# Reshaping a nanobody against inositol monophosphatase

The target was inositol monophosphatase from Sphingomonadaceae, possibly a single domain of it: MSKIHLVFGGRVKDPRGLDFEDLGQIDVVGFFADYKAAEKAWRGAAQRTVDDAEMKYVVVHLHKLLEPELG

The starting binder was this nanobody, numbered sequentially along its chain: QVQLQQSGGGLVQAGGSLRLSCAASGRTSSIIAMGWFRQAPGKEREFVGGIIVSTGGTTYADSVRGRFTISRDDAKATVYLQMNSLKPEDTAVYYCATITIGKAGGGVALPMIWGQGTQVTVSS

Structure prediction before any mutation:
Amino acid sequence: MSKIHLVFGGRVKDPRGLDFEDLGQIDVVGFFADYKAAEKAWRGAAQRTVDDAEMKYVVVHLHKLLEPELG
Amino acid sequence: QVQLQQSGGGLVQAGGSLRLSCAASGRTSSIIAMGWFRQAPGKEREFVGGIIVSTGGTTYADSVRGRFTISRDDAKATVYLQMNSLKPEDTAVYYCATITIGKAGGGVALPMIWGQGTQVTVSS
Repeated sequence: MSKIHLVFGGRVKDPRGLDFEDLGQIDVVGFFADYKAAEKAWRGAAQRTVDDAEMKYVVVHLHKLLEPELG
Repeated sequence: QVQLQQSGGGLVQAGGSLRLSCAASGRTSSIIAMGWFRQAPGKEREFVGGIIVSTGGTTYADSVRGRFTISRDDAKATVYLQMNSLKPEDTAVYYCATITIGKAGGGVALPMIWGQGTQVTVSS
């Protein structure tokens, strides 16, 4: 599978986890084929929200999640 | 949950165009992104392009940039892949996929739902 990444974030109830407060308010930043581009986007989103300790952004490796279970 | 129904596809001459459709049904409000993938015989499945539901922002693989366009119905239940300037190298089974978001335990789940696949064949 060719590599593809998704960056998204939102407000979390506990900064140690991924329990997002409102799934309707998720900030979906974008798709990125290059991991360095995804990391840059993730860092930029985190910096834009640095004054809000409850905002959390993650990089998801979609290519690892997209393999079908086919025989 | 979410189900995907693909349509379109078929046989076309090089330089031609096709439009693929992917209609979602079920709990479509949980969909945060939709994408297109393809798999040619003997090759790994590869990303073609995707669209973010909340912003409409699109991303394309380099191999199709400028030739393929993703659009959607305003209802957000159907996305399209307009394929122009087709080449024999575009021959593949094309899959639509969605990324949904939900809660799981004390965290988040990102279930992926796939369409059934649509054959596109580009003859020289």

Every structure and binding outcome described here was computed, and none came from a measurement.

## CDR3 beside target Leu18 and Asp19

The first round made the substitution p.Gly106Ala in the binder's CDR3 loop, where glycine only grazed target Leu18 and Asp19. The predicted interaction between the target and this variant was essentially unaffected. Alanine brushed the same residues just as lightly, suggesting that its added methyl group found little to rest against. The starting sequence remained the best design so far.

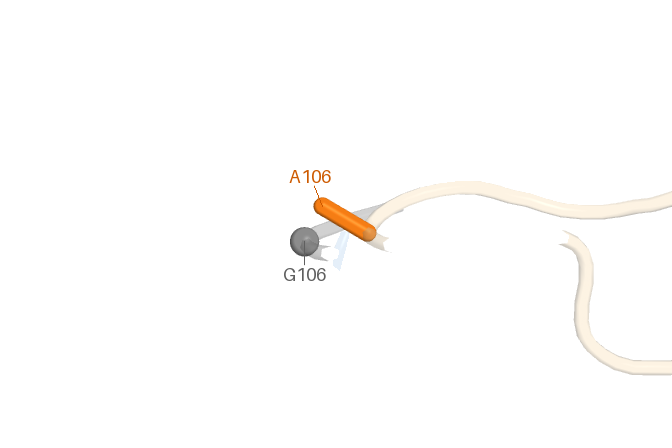
The site of p.Gly106Ala, with the old side chain in gray and the new one in orange; target residues, blue in close-ups, are too distant to appear here. Dashes in these pictures mark polar contacts in a single prediction; the text counts only contacts that most of the models share.

The next round tried p.Gly106Ser, giving the same glycine beside target Leu18 and Asp19 a small polar side chain. For this variant, binding was expected to be on par with that of the best design so far. Binder Ser106 formed a backbone-to-backbone hydrogen bond with target Asp19, while a similar bond between binder Arg45 and target Ser2 disappeared. The gain and loss may have offset each other, and glycine stayed.

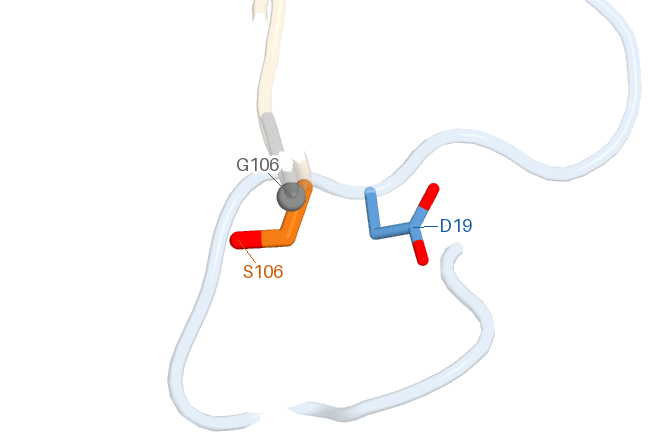
The p.Gly106Ser substitution beside target Asp19.

## CDR1 at target Val28

In CDR1, p.Ile32Val shortened an isoleucine that rested against Val28, on a strand of the target. According to the structural model, the substitution decreased binding. The variant could not be placed with confidence, so its contacts offered no firm explanation. One possibility was that isoleucine's extra carbon was needed to reach this hydrophobic patch. Binder Ile32 was retained.

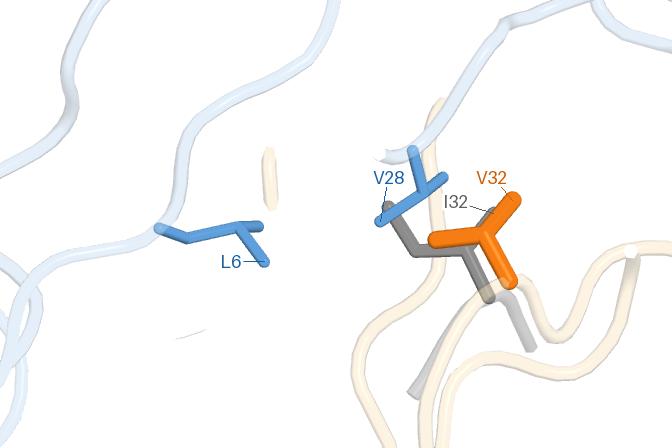
The p.Ile32Val substitution with target Leu6 and Val28.

## The loops around target Asp19, Phe20 and Leu23

The fourth round combined p.Lys103Arg and p.Leu110Ile in CDR3. Binder Lys103 lay against target Leu23, close to the like charge of target Lys13, and binder Leu110 contacted target Phe8 and Val60. Bearing both substitutions, the binder was predicted to bind the target more strongly, and it became the best design so far.

Binder Arg103 kept the contact with target Leu23, added a salt bridge to target Asp19, and hydrogen-bonded to the backbone of target Phe20 and Glu21. Binder Ile110 held on to target Phe8 but not, in this model, Val60. Arginine's flat guanidinium group can donate hydrogen bonds in several directions, which plausibly suited this acidic loop. Because the substitutions arrived together, however, this round could not assign the gain to either.

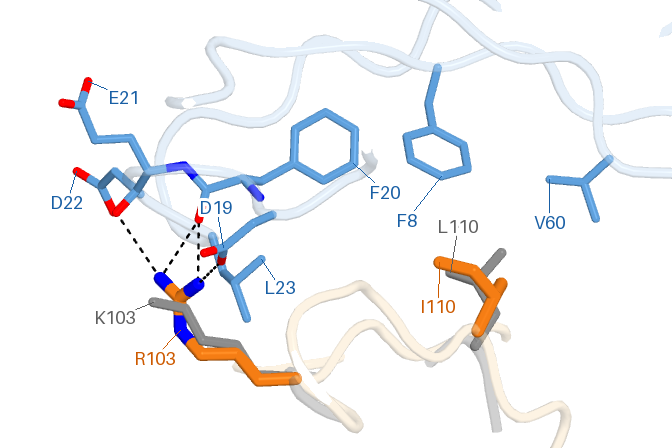
The p.Lys103Arg and p.Leu110Ile substitutions among target Phe8, Asp19, Phe20, Glu21, Leu23 and Val60.

Next came p.Met34Thr in CDR1 together with p.Gly102Thr in CDR3. Binder Met34 had only glancing contact with target Phe31, as did binder Gly102 with target Leu23. In this variant, predicted recognition of the target was improved over the best design so far, and both substitutions were carried forward.

Each threonine touched the target as lightly as its predecessor had. Elsewhere, binder Met112 gained contact with target Leu62, and binder Ile52 lost contact with target Gly30. Threonine's branched side chain restricts backbone motion, so the pair might have acted through loop shape, but the contacts did not settle the cause.

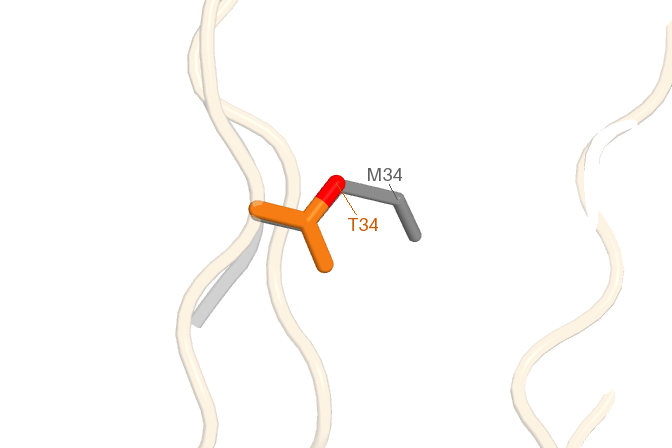
The site of p.Met34Thr, with no target residue near enough to be drawn.

The sixth round introduced p.Ala104Lys at a CDR3 alanine that had no lasting contact with the target. The modelled interaction between the target and the variant benefited, and the lysine joined the best design so far. It made no stable contact either, leaving the gain without a direct explanation. Longer-range attraction to acidic target residues was conceivable.

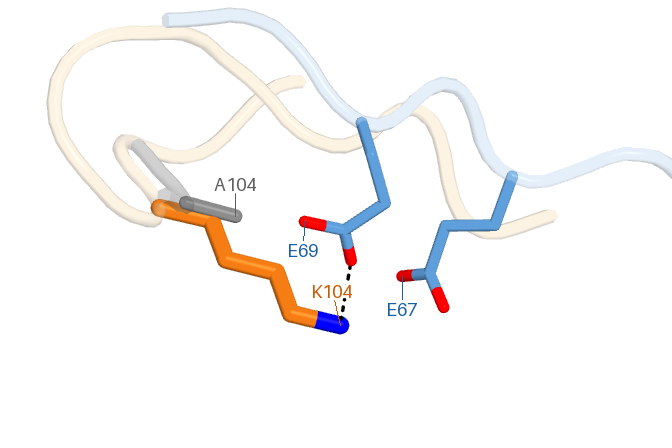
The p.Ala104Lys substitution with target Glu67 and Glu69.

Further along the loop, p.Gly107Ala replaced a glycine that skimmed target Leu18 and Asp19. For this variant, binding was expected to be weaker than that of the best design so far. Alanine did not sustain even those faint contacts. Glycine can adopt backbone angles that other residues find costly, and the loop may have needed that freedom here. Binder Gly107 was kept.

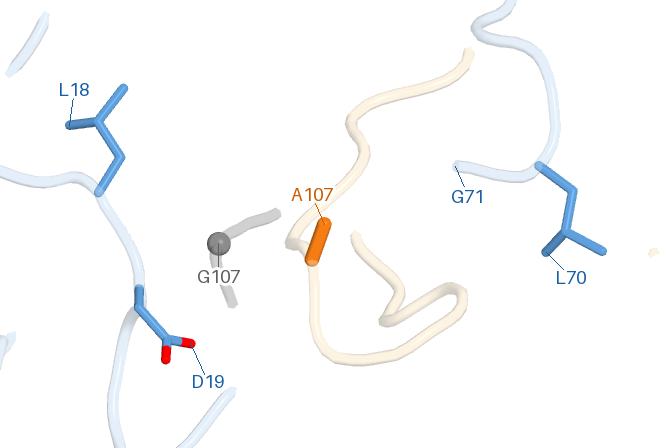
The p.Gly107Ala substitution with target Leu18, Asp19, Leu70 and Gly71.

The neighboring substitution, p.Val108Pro, changed a valine that sat against target Phe20. According to the structural model, it decreased binding to the target. Proline leaned on target Leu18 instead, and binder Trp114 lost its contact with target Met1. The proline ring, which constrains the backbone, probably redirected the loop away from a useful aromatic surface. The valine stayed.

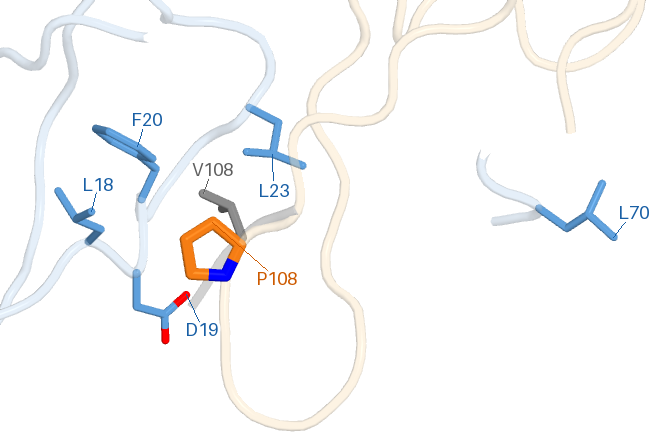
The p.Val108Pro substitution among target Leu18, Asp19, Phe20, Leu23 and Leu70.

The ninth round paired p.Val108Pro with p.Lys104Arg, changing both the valine on target Phe20 and a lysine with no regular partner. Bearing these substitutions, the binder was predicted to bind the target less strongly, and neither was adopted.

Binder Arg104 found no steady partner, while Pro108 contacted target Leu18 and Asp19 in place of Phe20. Binder Ile32 gained contact with target Phe8, but binder Arg103 and Trp114 lost their packing against target Leu23 and Met1, respectively. Given its result alone, proline was the likely cause, and arginine did not rescue it.

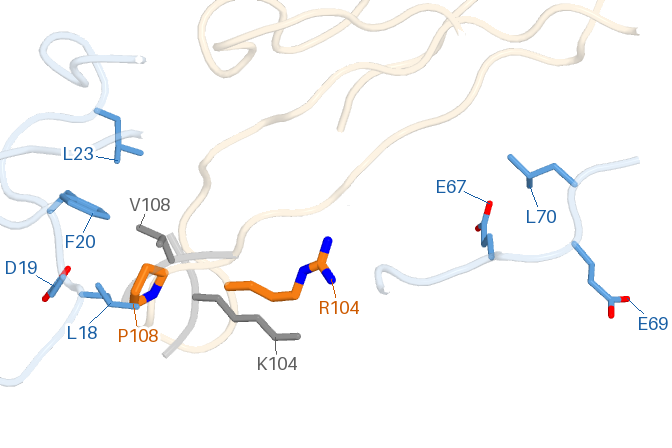
The p.Val108Pro and p.Lys104Arg substitutions with target Leu18, Asp19, Phe20, Glu67 and Glu69.

Then p.Arg103Leu put a hydrophobic side chain in place of the CDR3 arginine. Although near target Lys13, that arginine paired with target Asp19, bonded to the backbone of target Phe20 and Glu21, and lay against target Leu23. In the variant, predicted recognition of the target was far poorer than in the best design so far.

Leucine merely brushed target Asp19 and Phe20. New contacts appeared elsewhere, from binder Ile32 to target Phe8, binder Val108 to target Leu18, and binder Glu44 to the backbone of target Met1, but they did not compensate. This single substitution pointed to the arginine's polar network as an important anchor, and Arg103 remained.

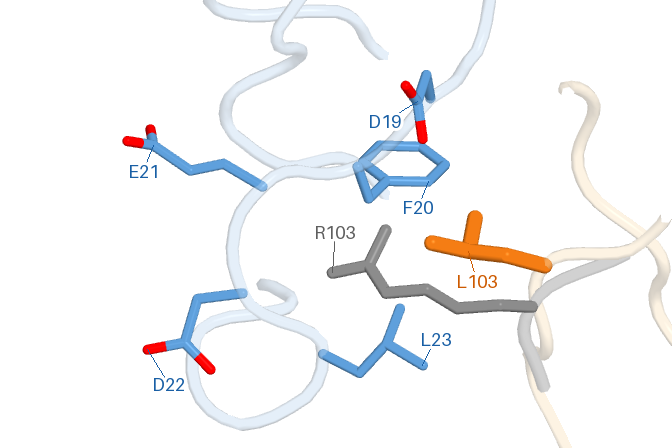
The p.Arg103Leu substitution beside the target stretch from Asp19 to Leu23.

## CDR2 at target Phe31, with CDR3 at Asp19

The eleventh round combined p.Gly50Leu in CDR2 with p.Gly107Asp in CDR3. The first glycine lightly touched target Phe31, and the second target Leu18 and Asp19. The predicted interaction between the target and this variant suffered greatly, so both glycines were kept.

Binder Leu50 and Ile52 now pressed against target Phe31, while framework Phe47 lost its contact there. Binder Phe37 and Arg45 also came away from target Met1, although binder Glu44 gained a hydrogen bond to that residue's backbone and binder Trp114 reached target Leu66. Binder Asp107 only grazed target Leu18. Leucine may have displaced the framework, and aspartate may have strained the loop or repelled target Asp19. Their effects could not be separated.

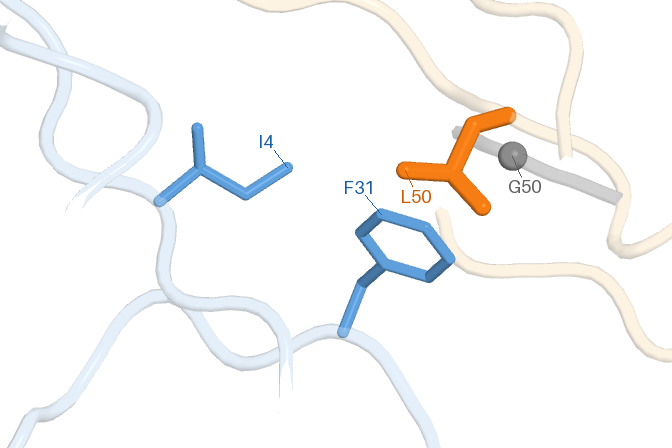
The p.Gly50Leu substitution with target Ile4 and Phe31.

## The base of CDR3 near target Leu62 and Leu65

The substitution p.Pro111Asp replaced a CDR3 proline that had no consistent contact with the target. For this variant, binding was expected to be stronger than that of the best design so far, and the aspartate was carried forward. It made only a marginal contact with target Leu65, too little to explain the result. Removing the proline ring may have let the neighboring binder residues settle more comfortably.

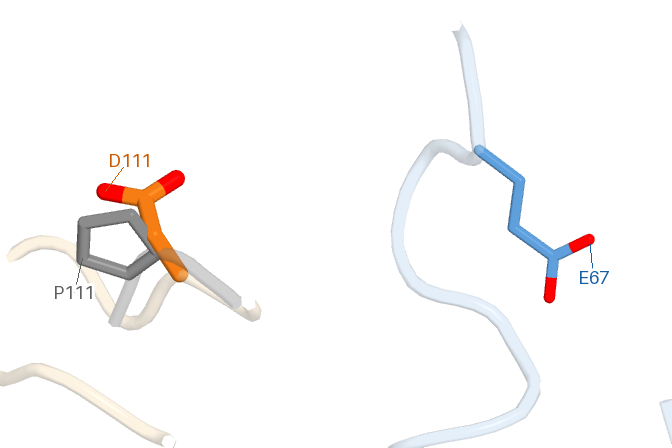
The p.Pro111Asp substitution with target Glu67.

One position along, p.Met112Lys placed a charge where methionine rested on Leu62, in a helix of the target. According to the structural model, this sharply decreased binding.

Lysine hydrogen-bonded to the backbone of target Leu62, lay against target Leu65 and formed a salt bridge with target Glu67. Binder Glu44 and Phe47 also gained hydrogen bonds at the target's N-terminus. However, the methionine's packing was gone, as was that of binder Ile99 on target Phe31 and binder Glu44 on target Met1. The polar bonds probably could not repay the lost packing and the cost of stripping water from a charge. Binder Met112 stayed.

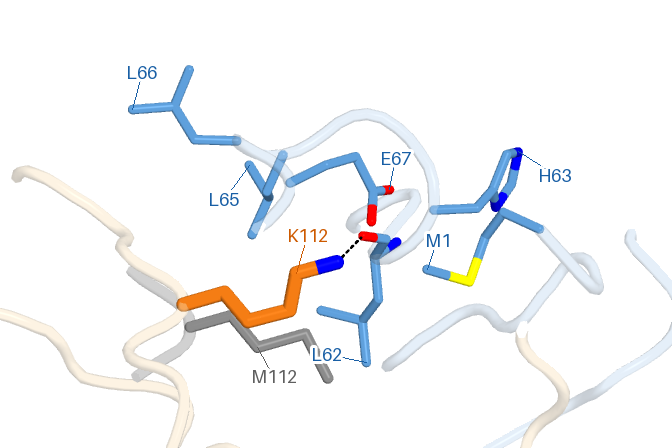
The p.Met112Lys substitution among target Met1, Leu62, His63, Leu65, Leu66 and Glu67.

## The target's Val28 strand and the loop before it

In CDR2, p.Ile52Leu moved the branch point of a side chain that contacted target Val28. Bearing this substitution, the binder was predicted to bind the target far less strongly, and isoleucine was retained. Leucine touched target Val28, Gly30 and Phe31, just as isoleucine had in the starting design, so the contacts did not explain the large drop. Branching next to the backbone may have mattered for the shape of CDR2.

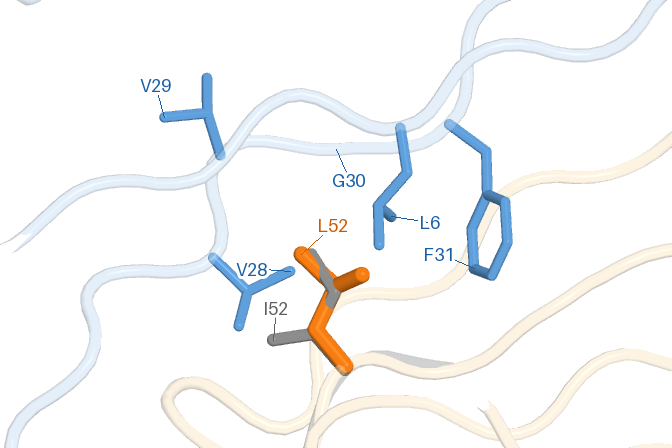
The p.Ile52Leu substitution with target Leu6, Val28, Val29, Gly30 and Phe31.

With p.Arg103Trp, a large aromatic group replaced the arginine that bonded to target Asp19, Phe20 and Glu21 and rested on target Leu23. In this variant, predicted recognition of the target was poorer than in the best design so far. Tryptophan spread across target Phe20, Glu21 and Leu23 but lacked the salt bridge and hydrogen bonds. Its broader packing might explain why it cost less than leucine had, though neither replaced arginine's polar chemistry. The arginine was kept.

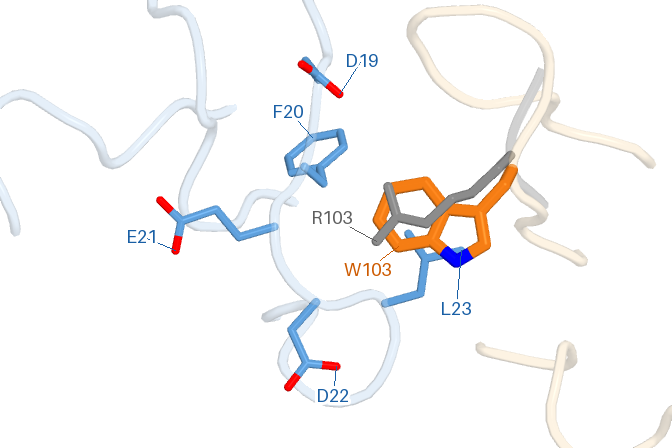
The p.Arg103Trp substitution beside target Asp19, Phe20, Glu21, Asp22 and Leu23.

The sixteenth round joined p.Ile32Phe in CDR1 to p.Gly106Asp in CDR3. The isoleucine sat on target Val28, and the glycine skimmed target Leu18 and Asp19. The modelled interaction between the target and the variant suffered, and neither substitution was kept.

Binder Phe32 reached target Leu23 and Ile26 as well as Val28, while binder Ile101 lost its contact with target Leu23. Binder Asp106 made a backbone-to-backbone hydrogen bond with target Asp19, as serine had. The phenyl ring may have crowded out its neighbor, or the aspartate's charge may have been unwelcome beside an acidic loop. Neither was tested alone.

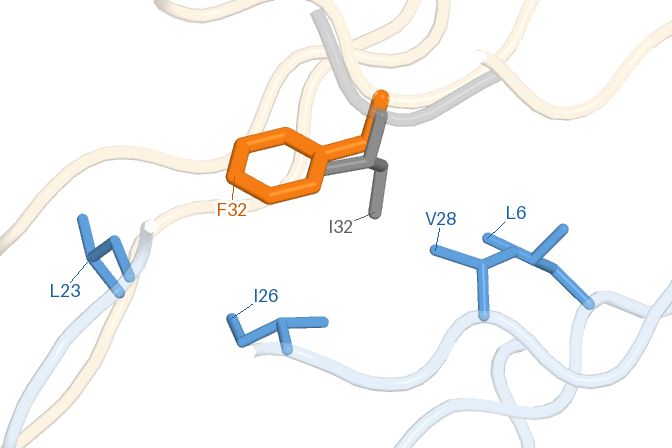
The p.Ile32Phe substitution among target Leu6, Leu23, Ile26 and Val28.

## The whole interface

The best design overall emerged from the twelfth round and carried p.Met34Thr, p.Gly102Thr, p.Lys103Arg, p.Ala104Lys, p.Leu110Ile and p.Pro111Asp. It was predicted to bind far better than the starting nanobody, and its interface was modelled with confidence.

Its sequence was: QVQLQQSGGGLVQAGGSLRLSCAASGRTSSIIATGWFRQAPGKEREFVGGIIVSTGGTTYADSVRGRFTISRDDAKATVYLQMNSLKPEDTAVYYCATITITRKGGGVAIDMIWGQGTQVTVSS

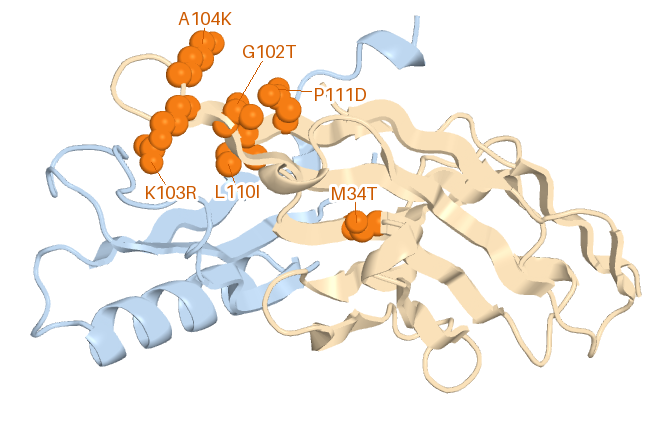
The final complex, with the target in pale blue, the binder in pale orange and the side chains that differ from the start as orange spheres.

The predictions favored a broad hydrophobic interface with a polar anchor. Binder Ile32 and Ile52 covered target Val28, while binder Ala33, Phe47, Thr59 and Ile99 gathered around target Phe31. Binder Ile101 met target Phe8, Leu23 and Ile26, and binder Ile110 met target Phe8 and Val60. Framework Phe37, Glu44, Arg45 and Trp114 held the target's N-terminus.

Among the side chains tried, the models preferred arginine at binder position 103, where it engaged target Asp19 and the adjoining backbone. They also favored valine at 108 against target Phe20, uncharged methionine at 112 against target Leu62, and isoleucine over its close relatives at 32 and 52. Binder Lys104, Asp111 and the pair Thr34 and Thr102 were favored despite little direct contact, while position 106 tolerated alanine or serine.

The predictions argued against a hydrophobic residue at binder position 103, proline at 108, lysine at 112 and giving up glycine at 107. Extra bulk at 32 or 50 was also suspect, though tested only alongside other substitutions. Above all, they favored preserving the existing packing and the arginine anchor, since new contacts often failed to make up for those they displaced.